The site on this bacterial NifU family protein posed a problem of mixed chemistry. Its helices presented leucine, valine, proline and tyrosine side chains, bordered by polar and charged groups. A binder had to cover the greasy surface while leaving those groups either wet or suitably paired.

Target sequence: MGIEILQEQLEGLKPVLDTAGRAISIVRAEGETITFKLVGFCNGCECSGSYKEGLQDLVREHCPEYSIVEFIED

Starting binder, an 86-residue minibinder: SEEEQKEMAERLEQLLEQYKAEAEVIKENDGTEENEELLDEYIEFLDEKLDVAENRTITKEEFQKIPDKMASYQMKIMKFASRAKR

Predicted complex (target, then binder):
Amino acid sequence: MGIEILQEQLEGLKPVLDTAGRAISIVRAEGETITFKLVGFCNGCECSGSYKEGLQDLVREHCPEYSIVEFIED
Amino acid sequence: SEEEQKEMAERLEQLLEQYKAEAEVIKENDGTEENEELLDEYIEFLDEKLDVAENRTITKEEFQKIPDKMASYQMKIMKFASRAKR
Repeated sequence: MGIEILQEQLEGLKPVLDTAGRAISIVRAEGETITFKLVGFCNGCECSGSYKEGLQDLVREHCPEYSIVEFIED
Repeated sequence: SEEEQKEMAERLEQLLEQYKAEAEVIKENDGTEENEELLDEYIEFLDEKLDVAENRTITKEEFQKIPDKMASYQMKIMKFASRAKR
């Protein structure tokens, strides 16, 4: 049930992310691992770190069963 | 160009208004002693940037930095605001 909440939260972020030229999606959630795809962060933007920390916090709060959080940057 | 900057400012203004309205709903419906200061801080930030967007042309740096800051606040309040998202 937690992953559905997390997906809704990502949809709530979409207008803000689109305005910044970025996108975040969940590409895999299996076993203990959840994987996010980060688009638009690869040009050396320091903000990717704060986004990763925020996503890790959201996973810990809503989906604690995923103890391993991975990021794929496009 | 001047037209591109004006469009960026209008888009940012709409974004700020949308998120301010949502934050106010979260505060009213899901506000607690734990998150009240954070929500007040966020709404003040949104009001400040909305005033900036209404009164002057927004630079490219501001156009990107403001949404990044909004996302930072949003991720902090989303831990408490599960019901506001429908």

All structures and effects described here came from computer prediction, not measurement.

At the start, the binder's first helix laid Leu15 and Tyr19 against the target's Pro15 and Val16. Its third helix ran from the target's Thr19 to Leu13, Tyr51 and Leu58. Each step changed the parent, meaning the best binder so far.

## Step 1: position 67

Predicted affinity after changing proline 67 to leucine stood about level with the parent's. In the third helix, proline had met only the target's Thr19, whereas leucine also reached Val16 and Ala20. The binder's Met70 lost its hold on the target's Val16, however, so the extra coverage may have been an exchange. The parent was kept.

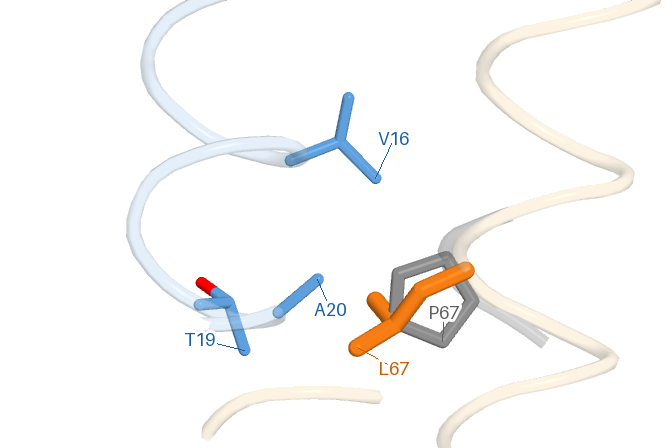
Proline 67 to leucine near the target's Val16, Thr19 and Ala20, with the old side chain gray, the new one orange and target residues blue. These views use one predicted model apiece and draw its polar contacts as dashes; only those that persist from model to model count as bonds in the text.

## Step 2: positions 15 and 79

Per the model, changing leucine 15 to tyrosine and lysine 79 to methionine probably lowered affinity. The binder's Tyr15 kept the target's Thr19 but gave up Pro15 and Val16, suggesting that the ring fitted this nonpolar patch poorly. Met79 settled against the target's Asp57, which lysine had only grazed, but offered it no complementary charge. Neither change was kept.

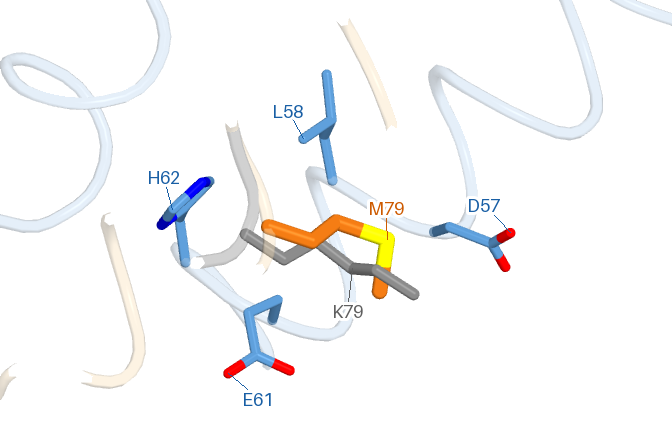
Lysine 79 to methionine beside the target's Asp57, Leu58, Glu61 and His62.

## Step 3: positions 19 and 75

With tyrosine 19 changed to isoleucine and methionine 75 to tryptophan, predicted recognition of the target was poorer. Tyrosine had hydrogen-bonded to the target's Gly12 backbone and covered Pro15 and Val16. Isoleucine, shorter and lacking a hydroxyl, made no lasting contact. Trp75 added the target's Leu55 to methionine's partners, but the pair was dropped.

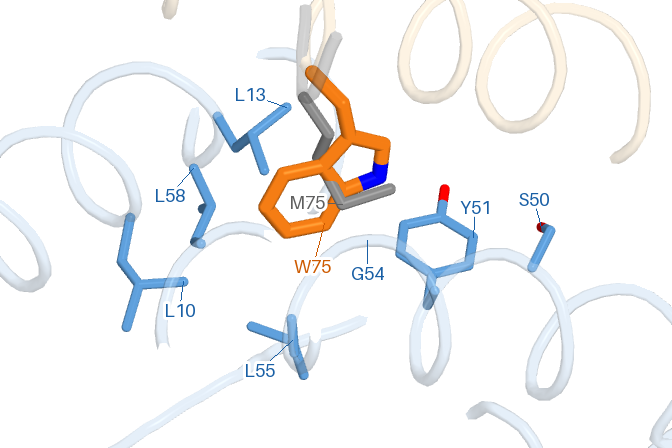
Methionine 75 to tryptophan among the target's Leu13, Tyr51, Gly54, Leu55 and Leu58.

## Step 4: position 70

Computed affinity after changing methionine 70 to lysine fell far below the parent's. Methionine had rested on the target's Val16, and with lysine the model could not place the binder reliably. A charge against that nonpolar side chain was plausibly too costly to strip of water. Methionine stayed.

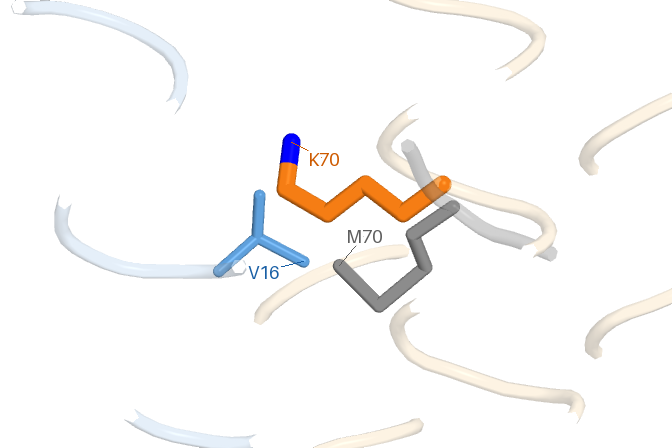
Methionine 70 to lysine beside the target's Val16.

## Step 5: positions 19, 64, 71 and 79

The model indicated that changing tyrosine 19 to histidine, glutamine 64 to arginine, alanine 71 to leucine and lysine 79 to glutamate probably cut affinity sharply. No dependable binding arrangement emerged, so the cause remained open. The set disturbed the binder's contacts with the target's Gly12 and Tyr51, and risked placing like charges near its Arg22 and Asp57. It was discarded.

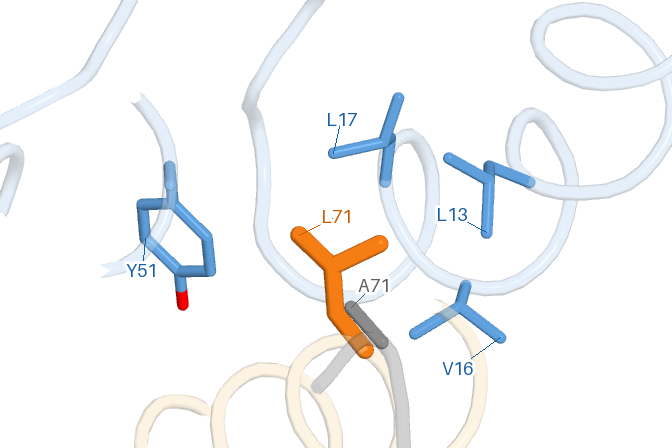
Alanine 71 to leucine near the target's Leu13, Val16, Leu17 and Tyr51.

## Step 6: position 78

In the methionine 78 to tyrosine variant, predicted recognition was better. Near the end of the third helix, tyrosine still lay against the target's Gln9 and Leu13, and its backbone still bonded to Gln9 and His62, while contact with Gly12 lapsed. The contacts alone did not explain the gain, though a rigid ring with a polar tip may have suited this partly polar edge. This became the parent.

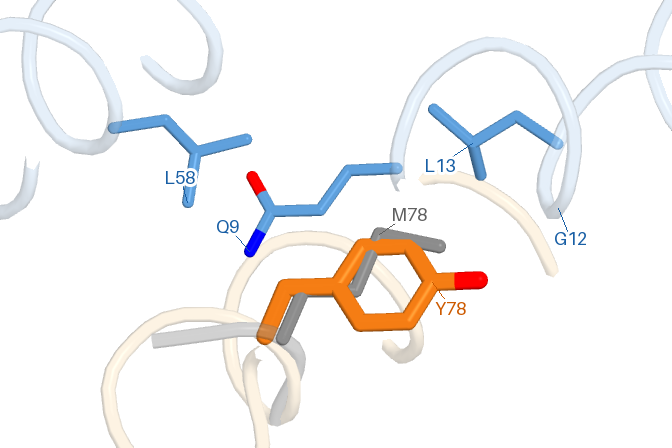
Methionine 78 to tyrosine beside the target's Gln9, Gly12, Leu13 and Leu58.

## Step 7: position 70

Modelled affinity after changing methionine 70 to alanine stood below the parent's. Alanine scarcely reached the target's Val16, and the binder's Leu15 lost that contact too. The binder's Ala71 moved against Val16, and its Tyr19 switched its hydrogen bond from the target's Gly12 backbone to that of Val16. These adjustments apparently could not replace the longer side chain, which was retained.

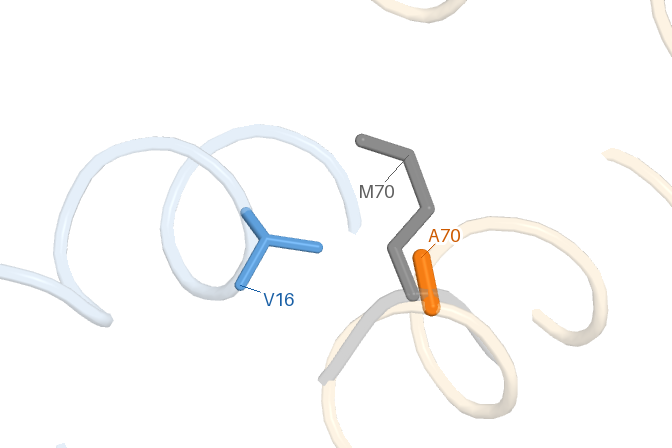
Methionine 70 to alanine beside the target's Val16.

## Step 8: positions 11, 18, 68 and 84

Per the model, changing arginine 11 to aspartate, glutamine 18 to tyrosine, aspartate 68 to serine and alanine 84 to valine probably weakened binding. Of these binder positions, only 68 was substantially engaged. Aspartate had formed a salt bridge with the target's Arg22 and both bonded to and leaned on Tyr51. Serine preserved hydrogen bonds to both but lost the charge pairing and packing, a likely though unisolated cause. The parent remained.

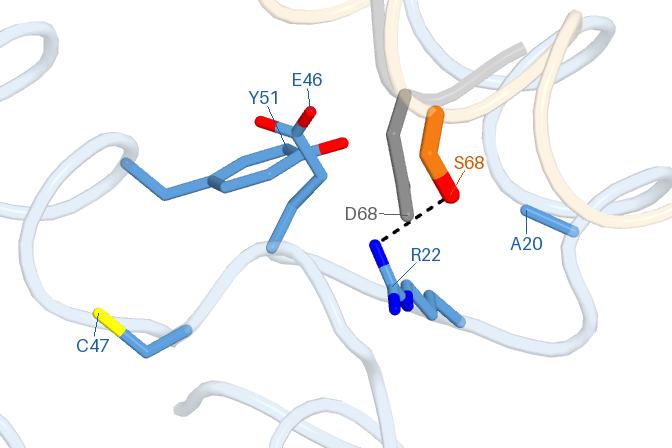
Aspartate 68 to serine near the target's Ala20, Arg22 and Tyr51.

## Step 9: position 15

In the leucine 15 to valine variant, predicted recognition was essentially intact. Valine still covered the target's Pro15 and Val16, though it no longer reached Thr19. A smaller aliphatic group therefore seemed adequate here, but with no clear gain, leucine stayed.

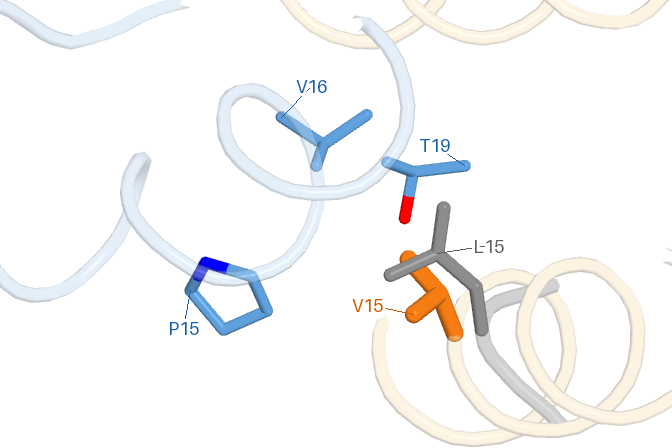
Leucine 15 to valine against the target's Pro15, Val16 and Thr19.

## Step 10: positions 63, 71, 74 and 79

Expected affinity after changing phenylalanine 63 to asparagine, alanine 71 to tryptophan, glutamine 74 to isoleucine and lysine 79 to arginine stood below the parent's. Trp71 reached beyond the target's Tyr51 to Leu13, Leu17, Ile24 and Leu55, while Ile74 kept Leu13. Asn63 traded packing on the target's Thr19 for a backbone bond, and Arg79 paired with its Asp57. Yet the binder's Met75 and Tyr78 both lost contacts, as if added bulk had displaced the helix. None was kept.

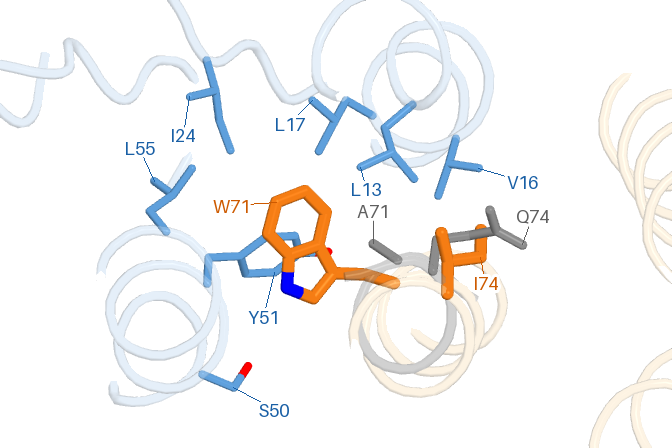
Alanine 71 to tryptophan and glutamine 74 to isoleucine near the target's Leu13, Leu17, Ile24, Tyr51 and Leu55.

## Step 11: positions 71 and 78

By prediction, changing alanine 71 to proline and tyrosine 78 to lysine probably reduced affinity greatly. The model found no trustworthy complex. Proline could have distorted the third helix where it met the target's Tyr51, and lysine replaced the ring beside the target's Leu13 with a flexible, charged chain. Either might have been responsible, and both were dropped.

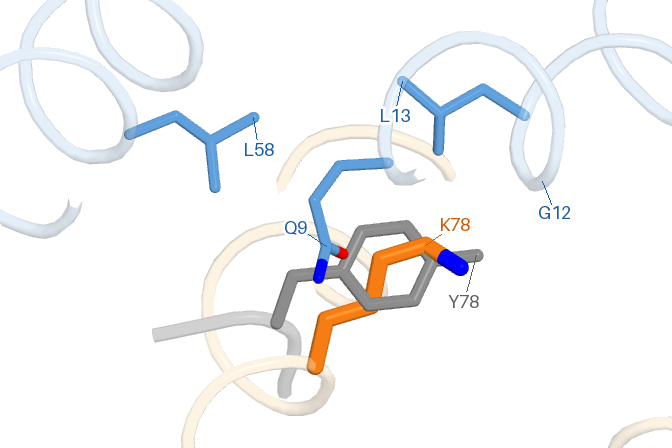
Tyrosine 78 to lysine beside the target's Gln9, Gly12, Leu13 and Leu58.

## Step 12: positions 11, 15, 71 and 74

With arginine 11 changed to histidine, leucine 15 to phenylalanine, alanine 71 to leucine and glutamine 74 to asparagine, predicted recognition was much poorer. The binder's placement was too uncertain for contacts to be read. The set enlarged side chains facing the target's Val16 and Tyr51 and shortened one facing Leu13, so a mismatch of shape was plausible. The parent stood.

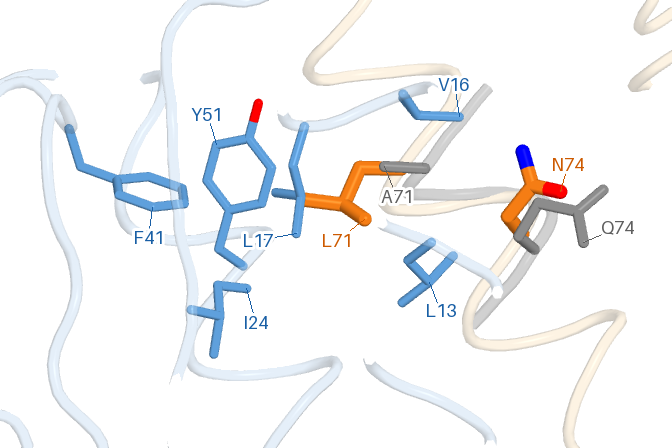
Alanine 71 to leucine and glutamine 74 to asparagine near the target's Leu13, Val16, Leu17 and Tyr51.

## Step 13: position 64

Predicted affinity after changing glutamine 64 to methionine stood about level with the parent's. Glutamine had only brushed the target's Ala20 and Arg22, and methionine made no persistent contact. This peripheral position seemed to contribute little, and the change was not adopted.

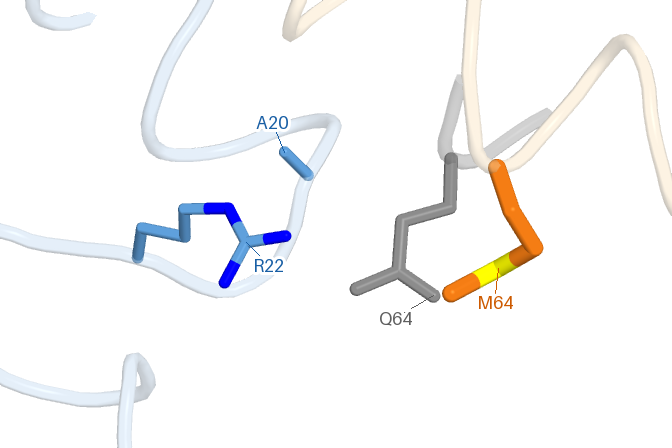
Glutamine 64 to methionine near the target's Ala20 and Arg22.

## Step 14: positions 4 and 67

Per the model, changing glutamate 4 to arginine and proline 67 to leucine probably boosted affinity. Leucine covered the target's Val16, Thr19 and Ala20, as proline did in this parent, and the binder's Tyr19 gained a bond to the target's Val16 backbone. Position 4 stayed out of contact. Leucine may have steadied the helix, and arginine may have suited the acidic target from a distance. Leucine alone had been neutral in step 1, so neither could be credited separately. Both were carried forward.

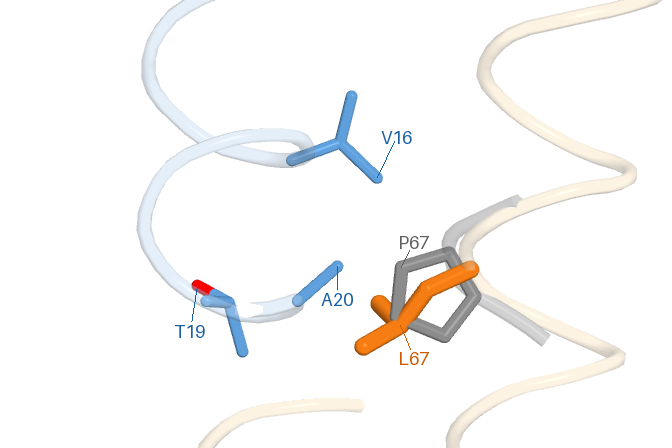
Proline 67 to leucine against the target's Val16, Thr19 and Ala20.

## Step 15: positions 24, 30, 64 and 72

With glutamate 24 changed to glutamine, aspartate 30 to phenylalanine, glutamine 64 to methionine and serine 72 to leucine, predicted recognition was better. The first two lay away from the target. Met64 kept this parent's contact with the target's Ala20 but lost a hydrogen bond to its backbone. Leu72 reached the target's Ser50 and Tyr51, where serine had made no stable contact. That added nonpolar coverage was the likeliest explanation, though never tested alone. All four entered the parent.

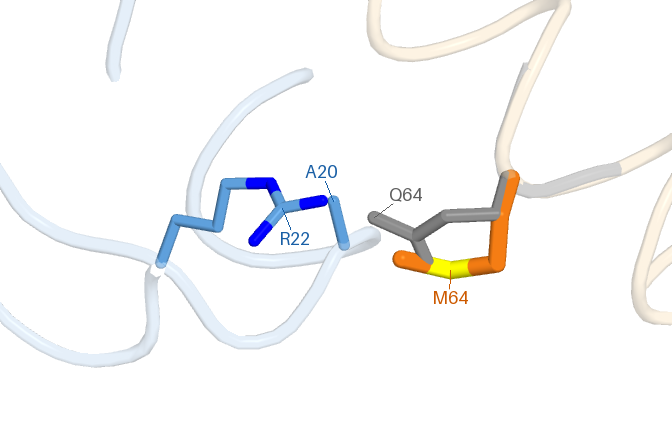
Glutamine 64 to methionine beside the target's Ala20 and Arg22.

## Step 16: position 70

Computed affinity after changing methionine 70 to isoleucine stood far below the parent's. Isoleucine still touched the target's Val16, but the binder's Leu15, Tyr19 and Gln74 lost contacts with the target's Pro15, Gly12 and Leu13, respectively. Branching near the backbone may have unsettled both binder helices. Together with lysine and alanine, this suggested a need for a long, unbranched, uncharged chain. Methionine was kept.

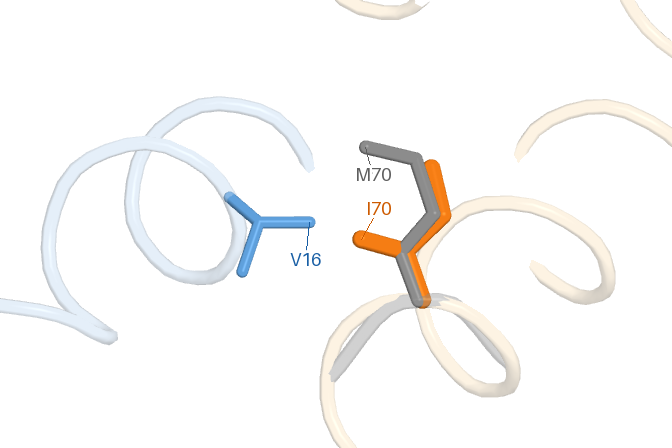
Methionine 70 to isoleucine beside the target's Val16.

## Step 17: positions 72, 78, 81 and 83

According to the model, changing leucine 72 to tyrosine, tyrosine 78 to arginine, alanine 81 to proline and arginine 83 to lysine probably lowered affinity steeply. Tyr72 lost the target's Ser50 and Tyr51. Arg78 still bonded to the target's Gln9 and His62 but left Leu13. In the binder's tail, Pro81 sat clear of the target, and Lys83 lacked arginine's salt bridge to the target's Glu61. The losses could not be ranked, and the set was rejected.

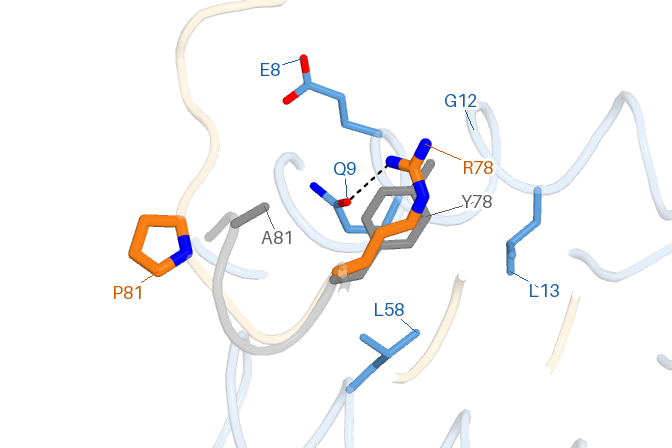
Tyrosine 78 to arginine and alanine 81 to proline near the target's Glu8, Gln9, Gly12 and Leu13.

## Step 18: positions 71 and 75

With alanine 71 changed to leucine and methionine 75 to phenylalanine, predicted recognition was poorer. Leu71 added the target's Leu13, Leu17 and Phe41, and Phe75 kept all of methionine's partners. Meanwhile the binder's Asp68 and Met70 lost their packing against the target's Tyr51 and Val16, respectively. As in step 10, deeper reach seemed to come at the neighbours' expense. The parent was retained.

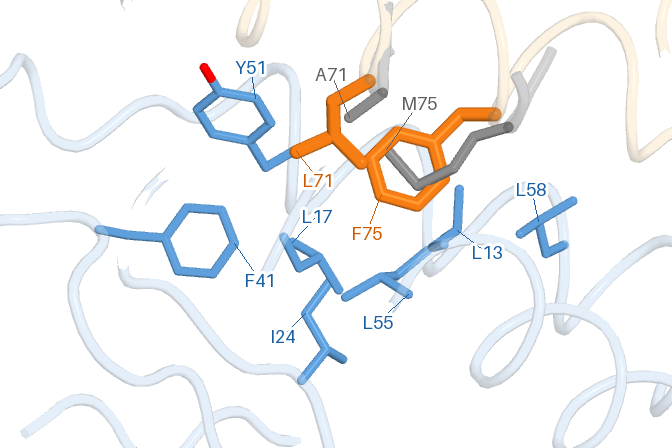
Methionine 75 to phenylalanine and alanine 71 to leucine among the target's Leu13, Leu17, Phe41, Tyr51 and Leu58.

## Step 19: positions 11, 15, 19 and 72

Modelled affinity after changing arginine 11 to glutamate, leucine 15 to alanine, tyrosine 19 to phenylalanine and leucine 72 to tyrosine stood far below the parent's. Glu11 touched the target's Thr19 without arginine's hydrogen bond, and Ala15 left Pro15 and Val16. Phe19 covered those target residues but, lacking a hydroxyl, could not bond to the Gly12 and Val16 backbone. Tyr72 again made no lasting contact. The losses probably accumulated, and none of the changes was kept.

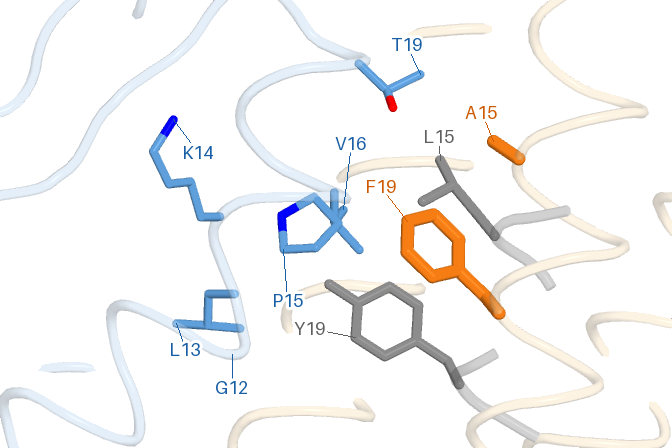
Tyrosine 19 to phenylalanine and leucine 15 to alanine near the target's Gly12, Pro15, Val16 and Thr19.

## What the predictions favored

The best design came from step 15 and was predicted to bind far better than the start, with a confidently modelled interface. It carried Arg4, Gln24, Phe30, Met64, Leu67, Leu72 and Tyr78.

Final binder: SEERQKEMAERLEQLLEQYKAEAQVIKENFGTEENEELLDEYIEFLDEKLDVAENRTITKEEFMKILDKMALYQMKIYKFASRAKR

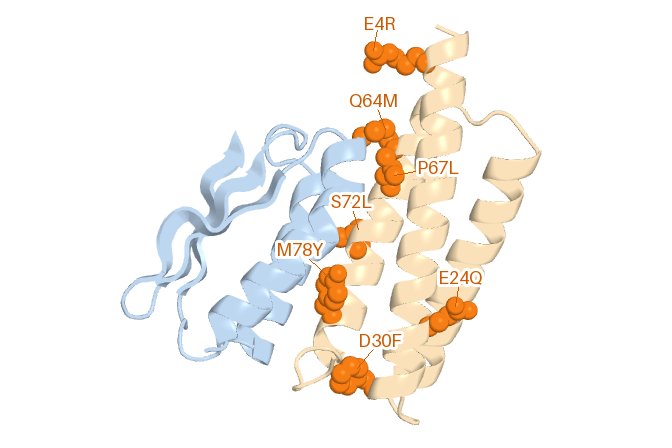
The final complex, with the target pale blue, the binder pale orange and side chains that differ from the start as orange spheres.

Around the target's Pro15, Val16 and Thr19, the predictions favored aliphatic cover: methionine at binder position 70, leucine or valine at 15, and leucine at 67, although proline there did about as well in a direct comparison. Around the target's Leu13, Tyr51 and Leu58, they favored a small Ala71, a flexible Met75, Leu72 and Tyr78. The evidence was cleanest for positions 70 and 78, where single changes shifted the outcome.

At the polar border, the preferred designs kept the binder's Tyr19 bonded to the target's backbone, its Asp68 paired with the target's Arg22, and its Arg83 with the target's Glu61. The predictions argued against charge, truncation or branching at binder position 70. Less directly, since these changes came in groups, they disfavored bulk or proline at 71, aromatic rings at 15, 72 and 75, positive charge at 78, and loss of the hydroxyl at 19. Extra contacts were no advantage in the model when neighbouring ones were lost to make room.